Designing a minibinder against an SRPBCC family protein

This site, on an SRPBCC family protein from Alphaproteobacteria, poses a problem of mixed chemistry. Greasy side chains on the target's strands lie beside histidines, charged groups and loops with exposed backbone, so a binder must cover nonpolar surface while satisfying the polar groups around it. Nothing here is measured in a lab: the structures and every effect on binding are computed predictions.

Target: MMAIAHASFSIKRTFKHPPAKVFEAFAEQDKKHHWFVASDGPEWTTKRYGLDFTVGGREHGEWVGPDRIAHTNETTYLDIVDNERIVYAYTMAMDGVVHSASLATIQFLADDAGTQLTYCEQGAYFQGSDGIEGREKGWAWLLDHLEKALA

Starting binder: GNEEYKKEVRAILKENRKMLAEIKEARKKLGKDSPEFQRALDRFSREKTRAFQRVYFIKSLNDDIDEELKELIAEASELYLEHKDFVEENQ

Predicted complex (target, then binder):
Amino acid sequence: MMAIAHASFSIKRTFKHPPAKVFEAFAEQDKKHHWFVASDGPEWTTKRYGLDFTVGGREHGEWVGPDRIAHTNETTYLDIVDNERIVYAYTMAMDGVVHSASLATIQFLADDAGTQLTYCEQGAYFQGSDGIEGREKGWAWLLDHLEKALA
Amino acid sequence: GNEEYKKEVRAILKENRKMLAEIKEARKKLGKDSPEFQRALDRFSREKTRAFQRVYFIKSLNDDIDEELKELIAEASELYLEHKDFVEENQ
Repeated sequence: MMAIAHASFSIKRTFKHPPAKVFEAFAEQDKKHHWFVASDGPEWTTKRYGLDFTVGGREHGEWVGPDRIAHTNETTYLDIVDNERIVYAYTMAMDGVVHSASLATIQFLADDAGTQLTYCEQGAYFQGSDGIEGREKGWAWLLDHLEKALA
Repeated sequence: GNEEYKKEVRAILKENRKMLAEIKEARKKLGKDSPEFQRALDRFSREKTRAFQRVYFIKSLNDDIDEELKELIAEASELYLEHKDFVEENQ
């Protein structure tokens, strides 16, 4: 059993909205918090969420489900090019204990249908994390929610 | 598969029960307010969570777990909550 897995994945999605609209769903606290959640079940509670969308800025999220387990996401923004690119480093933790650390890059490219978004992540996934497969499924789920939020 | 997951969860249960017994013994010997006990409690708090993280994701990422594995996971979850309560009561 591996103690830490180092891996990467990439997801591509097309949104029927211009890059500025897709980008603002990542850049504005209330818009991001609408789709960027740990779960959409009715018994989940947001304990805190904050976003300082600037280079060197921080993003924090904490959600608790019916099992009383807290899940947190702590992010530092590393590079931002308006409507084109976001780069950040983040950790995920369960009840305060980090189980992964990742670098993420999001690219927004205009096309005839709207925007092609590419999400790339590479990270260290500790024993006891969701793993690279689980993380990719989780981000696919989140991007489905982003699409619904943009409608 | 399920049989590998059952082995993992059983091992986690065994280790977590041992950890709980050890931290309870440390409280009796050192007392709640001892700096040595508080350092041990902090290590216990982190280690019990790391051990349970695996169990959590076995449950959350797999749709086809059998009844025996479900029972083992439920047992591990109850023990984890007992660990959390102990930490909260002794901080």

The binder's second helix lies across the target's I69, H71, M94, V97 and H99 and reaches its loop around G128. The third helix meets the target's R68, I69 and D95. Swaps are always in the binder, and each variant is compared with the reference, the best design so far, which is initially the starting binder.

1. This variant swaps E to K at position 8, F to N at 57 and L to Y at 81. E8, in the first helix, has no steady contact; F57, in the second, rests on target H99 and G128 through D130; L81, in the third, grazes target D67 and R68. There is reason to expect weaker binding. N57 hydrogen-bonds to the target backbone at G128 and S129, and Y81 at D67, while K8 stays clear. These bonds probably fail to repay the lost aromatic packing.

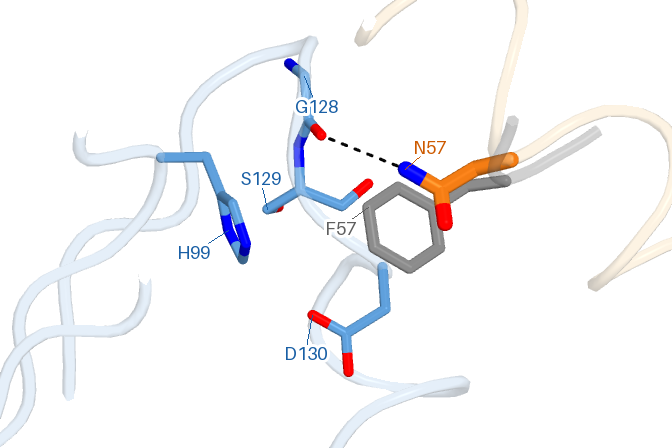
F to N at 57 beside target H99 and G128 through D130, with the old side chain gray, the new one orange and target residues blue. In every panel, a dashed line is a polar contact in that particular model; the text goes by what most predictions agree on, which may be fewer bonds.

2. The swaps are F to E at position 57, L to Y at 81 and K to R at 84. Third-helix K84 bonds to target R68's backbone and forms a salt bridge with target D95. This form is predicted to grip less tightly. R84 keeps both interactions and Y81 again bonds to target D67, but E57 holds only target G128, and binder L61 leaves target D130. Losing the ring is again the likely cost, perhaps compounded by placing an acid near D130.

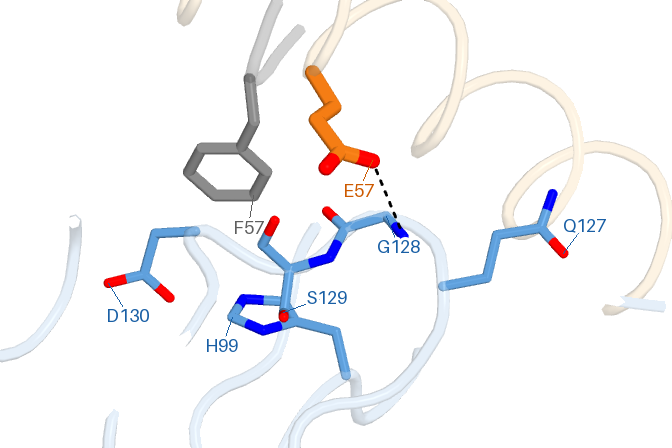
F to E at 57 beside target H99 and Q127 through D130.

3. Here F becomes H at position 52 and D becomes N at 85. Second-helix F52 lies against target I69, and third-helix D85 pairs with target R68. The predicted binding verdict is steady, and the reference stays. H52 packs on target M94 instead, N85 has no lasting partner, and binder Y56 leaves target I69. Neither the original packing at 52 nor this salt bridge seems essential, although opposing effects could cancel.

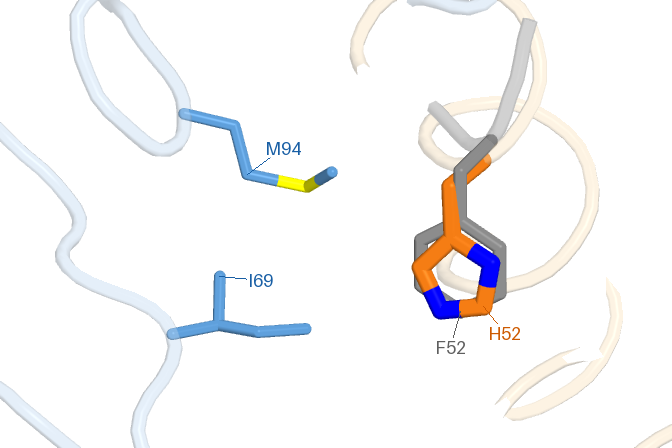
F to H at 52 beside target I69 and M94.

4. Three second-helix swaps come together: Q to I at position 53, Y to M at 56 and F to L at 57. Q53 touches target M94, H99 and G128 and bonds to V97's backbone; Y56 covers target I69, H71 and M94 and hydrogen-bonds to H71. In the predictions, the combination appears to compromise binding severely. No reliable pose emerges. The replacements offer neither rings nor side-chain hydrogen bonds, suggesting that greasiness alone is insufficient.

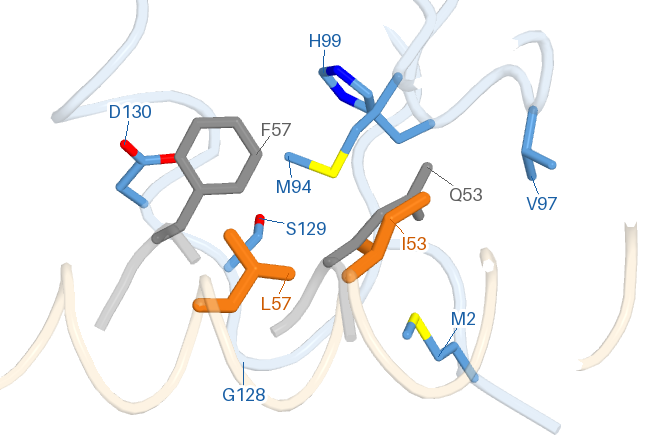
Q to I at 53 and F to L at 57 near target M94, V97, H99 and G128.

5. This variant swaps Y to M at position 56, F to R at 57 and K to H at 84, changing the partners of target H71, H99 and D95 respectively. Predicted affinity is greatly reduced. M56 keeps target I69 and M94 but misses H71, R57 holds only target S129, and H84 merely brushes target R68, with no salt bridge. Losses on both helices plausibly add up.

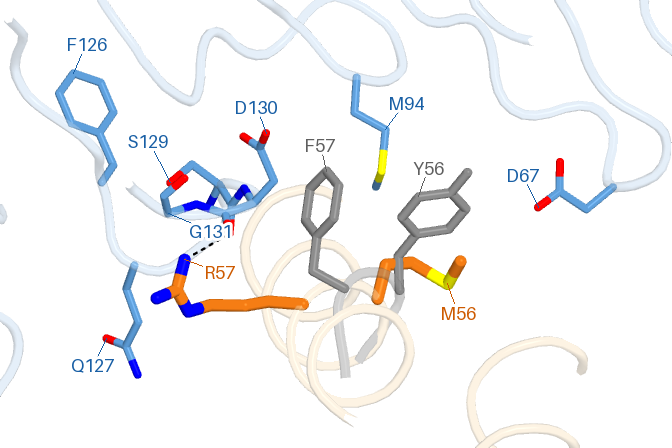
F to R at 57 and Y to M at 56 near target M94, S129 and D130.

6. The swaps are E to S at position 8, away from the interface, and Y to M at 80. Third-helix Y80 rests on target I69 and hydrogen-bonds to target D95. The modeled complex suggests looser binding. Neither new residue holds the target, and binder Y56 loses its bond to target H71, though binder K48 gains a salt bridge with D95. Y80 is the likelier loss, since methionine lacks both its ring and its hydroxyl.

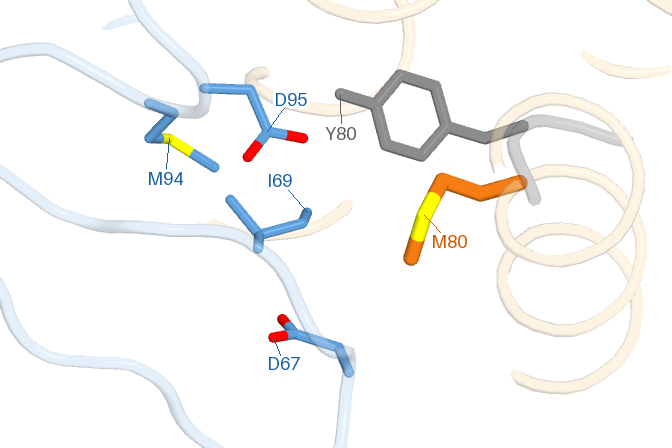
Y to M at 80 beside target I69, M94 and D95.

7. Here the swaps are V to I at position 9 in the first helix, Q to R at 53 and E to K at 71 in the third. Only Q53 has steady contacts, including its bond to target V97's backbone. There is reason to expect stronger binding, and all three swaps enter the reference. R53 keeps the packing on target M94, H99 and G128 but bonds to the backbone of Q127. Arginine's reach and hydrogen-bond donors plausibly suit that loop, although I9 and K71, still without contacts, may contribute.

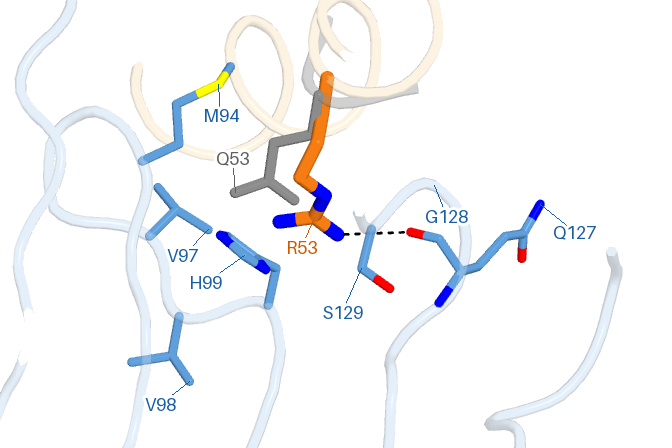
Q to R at 53 beside target M94, V97, H99, Q127 and G128.

8. This variant swaps F to N at position 57, K to D at 84 and D to Y at 85. F57 now covers target H99, S129 and D130, while K84 and D85 pair with target D95 and R68. This form is predicted to grip far less tightly. Its placement is too uncertain to assign contacts. Removing the ring and both salt bridges, while putting an acid opposite D95, is a plausible cause.

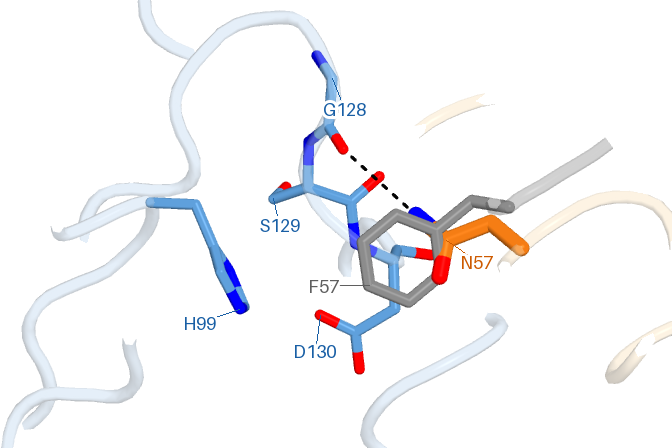
F to N at 57 near target H99, G128, S129 and D130.

9. In the second helix, T becomes Y at position 49 and Y becomes S at 56. T49 sits against target M94 and V97, and Y56 spans target I69, H71 and M94. The predicted binding verdict is much worse. The model finds no dependable arrangement. Serine is probably too short to replace the ring at 56, and tyrosine may crowd position 49.

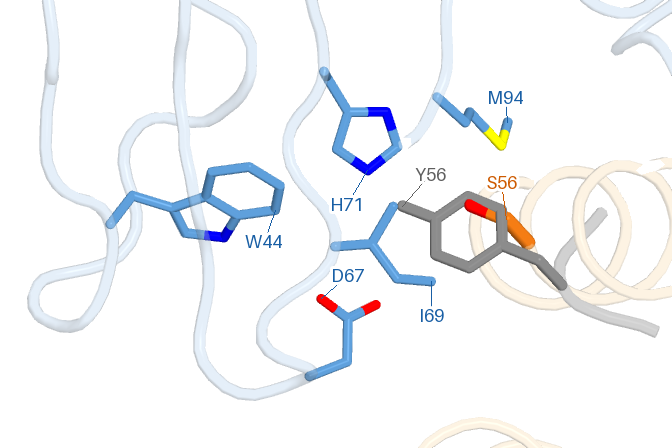
Y to S at 56 near target I69, H71 and M94.

10. The swaps are T to F at position 49, F to N at 57 and Y to F at 80, where the old residues meet target V97, H99 and D95 respectively, among others. The calculations point to severely compromised binding. Without a trustworthy pose, added bulk at 49, the missing ring at 57 and the missing hydroxyl at 80 all remain suspects.

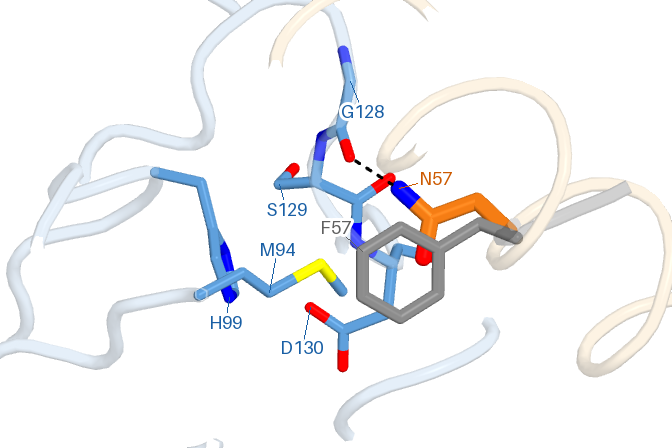
F to N at 57 near target M94, H99, S129 and D130.

11. This variant swaps F to T at position 57, Y to E at 80 and D to E at 85. F57 lies on target H99 and the nearby loop, Y80 bonds to target D95, and D85 pairs with target R68. Predicted affinity is sharply reduced. No convincing complex forms in the model. E85 preserves its charge, so likelier causes are the lost rings and repulsion between E80 and D95.

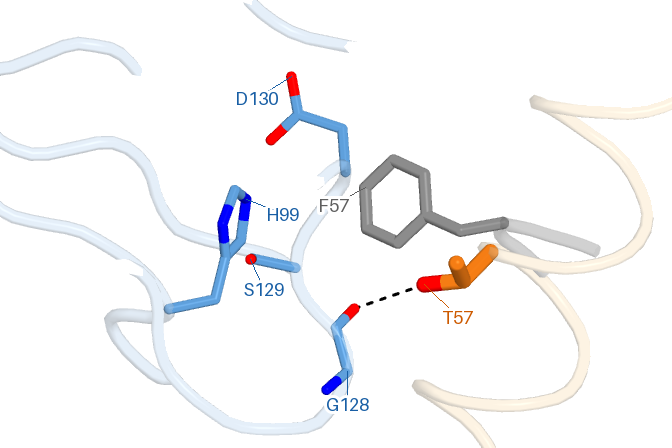
F to T at 57 near target H99, G128, S129 and D130.

12. In the third helix, S becomes T at position 77 and H becomes N at 83. Neither old residue steadily touches the target. The modeled complex suggests tighter binding, and both swaps join the reference. The new residues also stay clear, while binder F57 gains packing on target M94. A subtle shift of the helices is possible, but the contacts do not establish a cause.

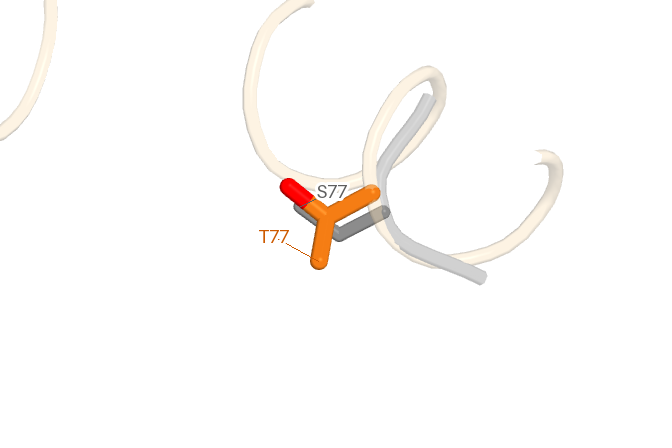
S to T at 77, with no target residue close enough to draw.

13. The swaps are L to M at position 13 in the first helix, and D to E at 42 and R to P at 46 in the second. Only R46 contacts the target, at V97. There is reason to expect stronger binding, and all three carry forward. P46 still packs on V97, M13 and E42 have no steady partners, and binder Y56 leaves target I69. The contacts do not explain the gain, particularly as proline usually strains a helix.

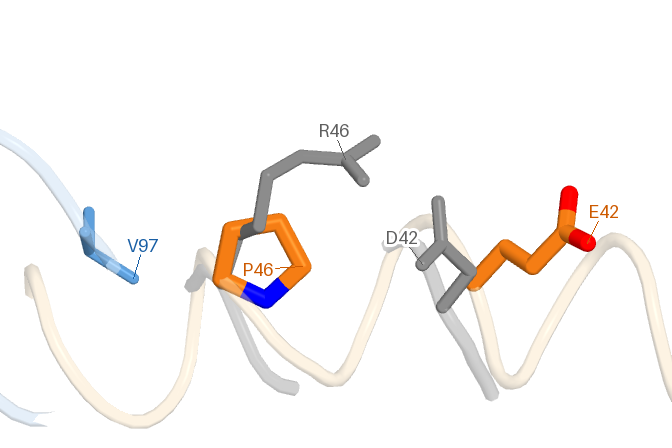
R to P at 46 and D to E at 42, with target V97.

14. Here P becomes A at position 46, R becomes K at 53 and Y becomes R at 80. P46 rests on target V97, R53 now bonds to the target backbone at V98 and Q127, and Y80 bonds to target D95. This form is predicted to grip much less tightly. A46 only skims V97, K53 keeps Q127 but loses V98, and R80 bonds to target D67's backbone instead of D95. Binder Y56 also loses its bond to target H71. The disrupted hydrogen bonding probably outweighs a new salt bridge from binder E88 to target R68.

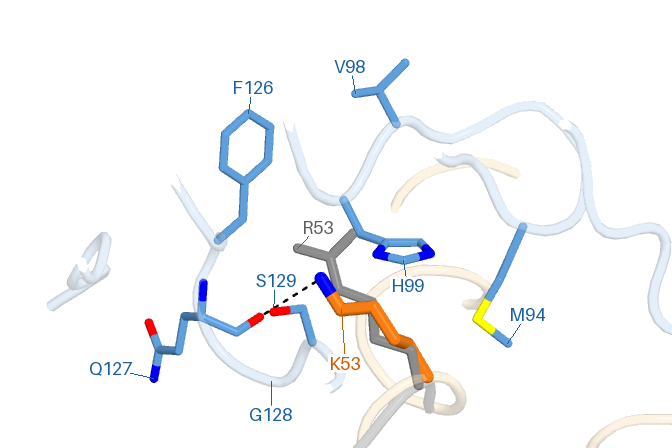
R to K at 53 beside target M94, V98, H99 and Q127.

15. This variant swaps F to Y at position 57, Y to F at 80 and D to M at 85. F57 covers target M94, H99, S129 and D130, while Y80 and D85 engage target D95 and R68. The predicted binding verdict is far worse. No credible pose remains although both rings survive. The added hydroxyl at 57 may fit poorly, or the third helix may miss its polar links.

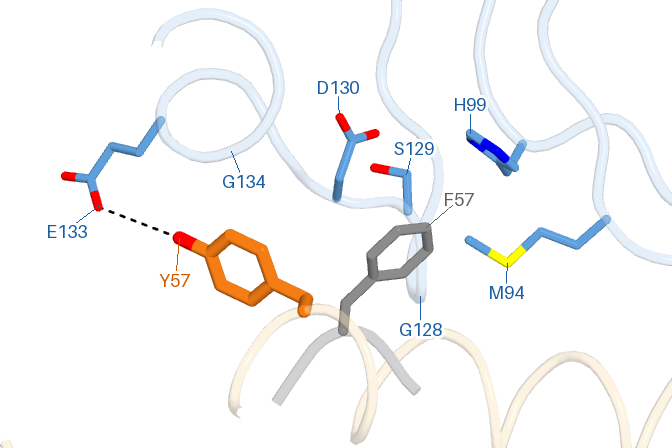
F to Y at 57 near target M94, H99, S129 and D130.

16. The swaps are R to L at position 53 and Y to F at 56, whose side chains hydrogen-bond to the target's V98 and Q127 backbone and to its H71, respectively. In the predictions, this pair appears to compromise binding badly. L53 still packs on target M94 and H99, and F56 on target I69, H71 and M94, but those hydrogen bonds vanish. This suggests that packing alone cannot replace the polar tips.

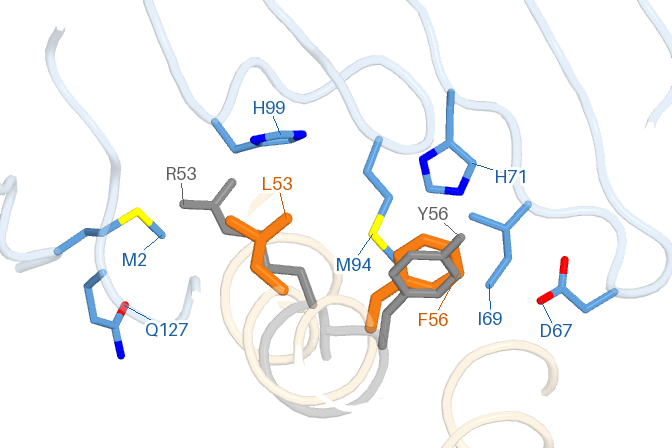
R to L at 53 and Y to F at 56 beside target H71, M94, H99 and Q127.

17. This variant combines R to L at position 53 and Y to F at 56 with F to L at 57, altering the side chains that cover target H71, M94 and H99. Predicted affinity is greatly reduced. L53 packs without hydrogen bonding, F56 retains only target M94, and L57 moves to target G131. The missing polar groups are again a likely cause, and leucine does not reproduce the ring's coverage.

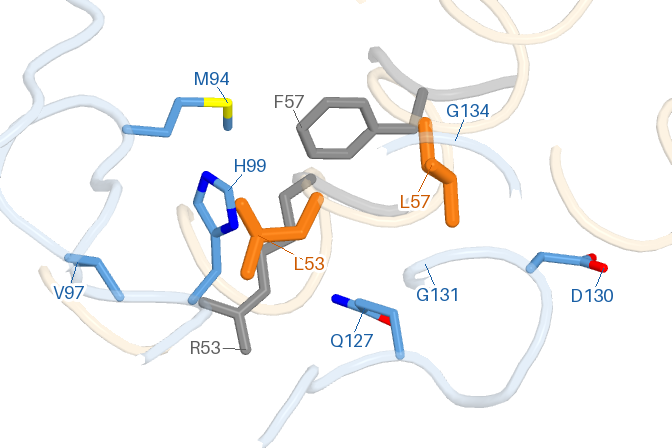
R to L at 53 and F to L at 57 near target M94, H99, Q127 and G131.

18. Here P returns to R at position 46, against target V97, and R becomes I at 53, where arginine bonds to the target backbone. The modeled complex suggests looser binding. R46 makes only glancing contact, binder R50 leaves V97, and I53 packs on target M94 and H99 without hydrogen bonds. Thinner cover of V97 and the lost bonds may both contribute.

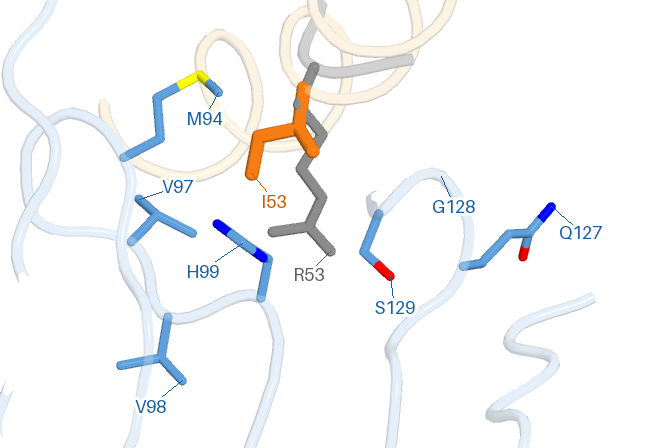
R to I at 53 beside target M94, V98, H99 and Q127.

The best design is variant 13, which also carries the swaps of variants 7 and 12. It has a confidently modeled interface and is predicted to bind far better than the starting binder.

Final binder: GNEEYKKEIRAIMKENRKMLAEIKEARKKLGKDSPEFQRALERFSPEKTRAFRRVYFIKSLNDDIDEELKKLIAEATELYLENKDFVEENQ

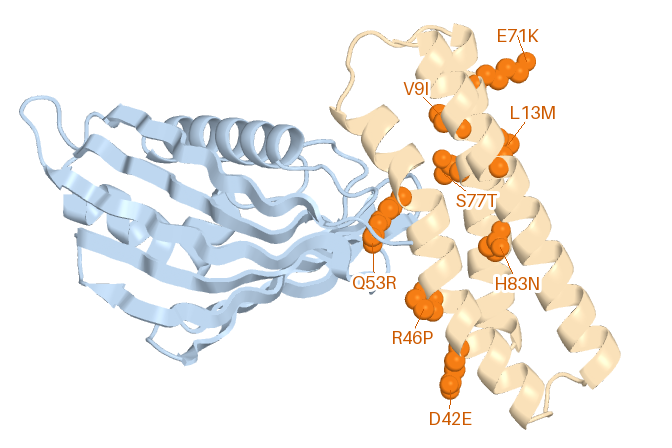
The final complex, with the target pale blue, the binder pale orange and side chains that differ from the start as orange spheres.

For this target, the predictions favor side chains that combine packing with well-placed polar groups. On the binder's second helix, that means arginine at 53 to cross target M94 and H99 and reach the backbone, tyrosine at 56 to bond to target H71, and phenylalanine at 57 to cover H99 and the nearby loop. Compact P46 and T49 accompany R50 over target V97. On the third helix, they favor tyrosine at 80 and a long basic side chain at 84, both engaging target D95. Positions 52 and 85 look more forgiving.

The predictions argue against purely nonpolar residues at 53 or 56, replacing the ring at 57, bulky aromatics at 49, and acids facing target D95. Because every variant combines swaps, these preferences are inferences, and some predicted gains come with changes outside the interface that contacts alone do not explain.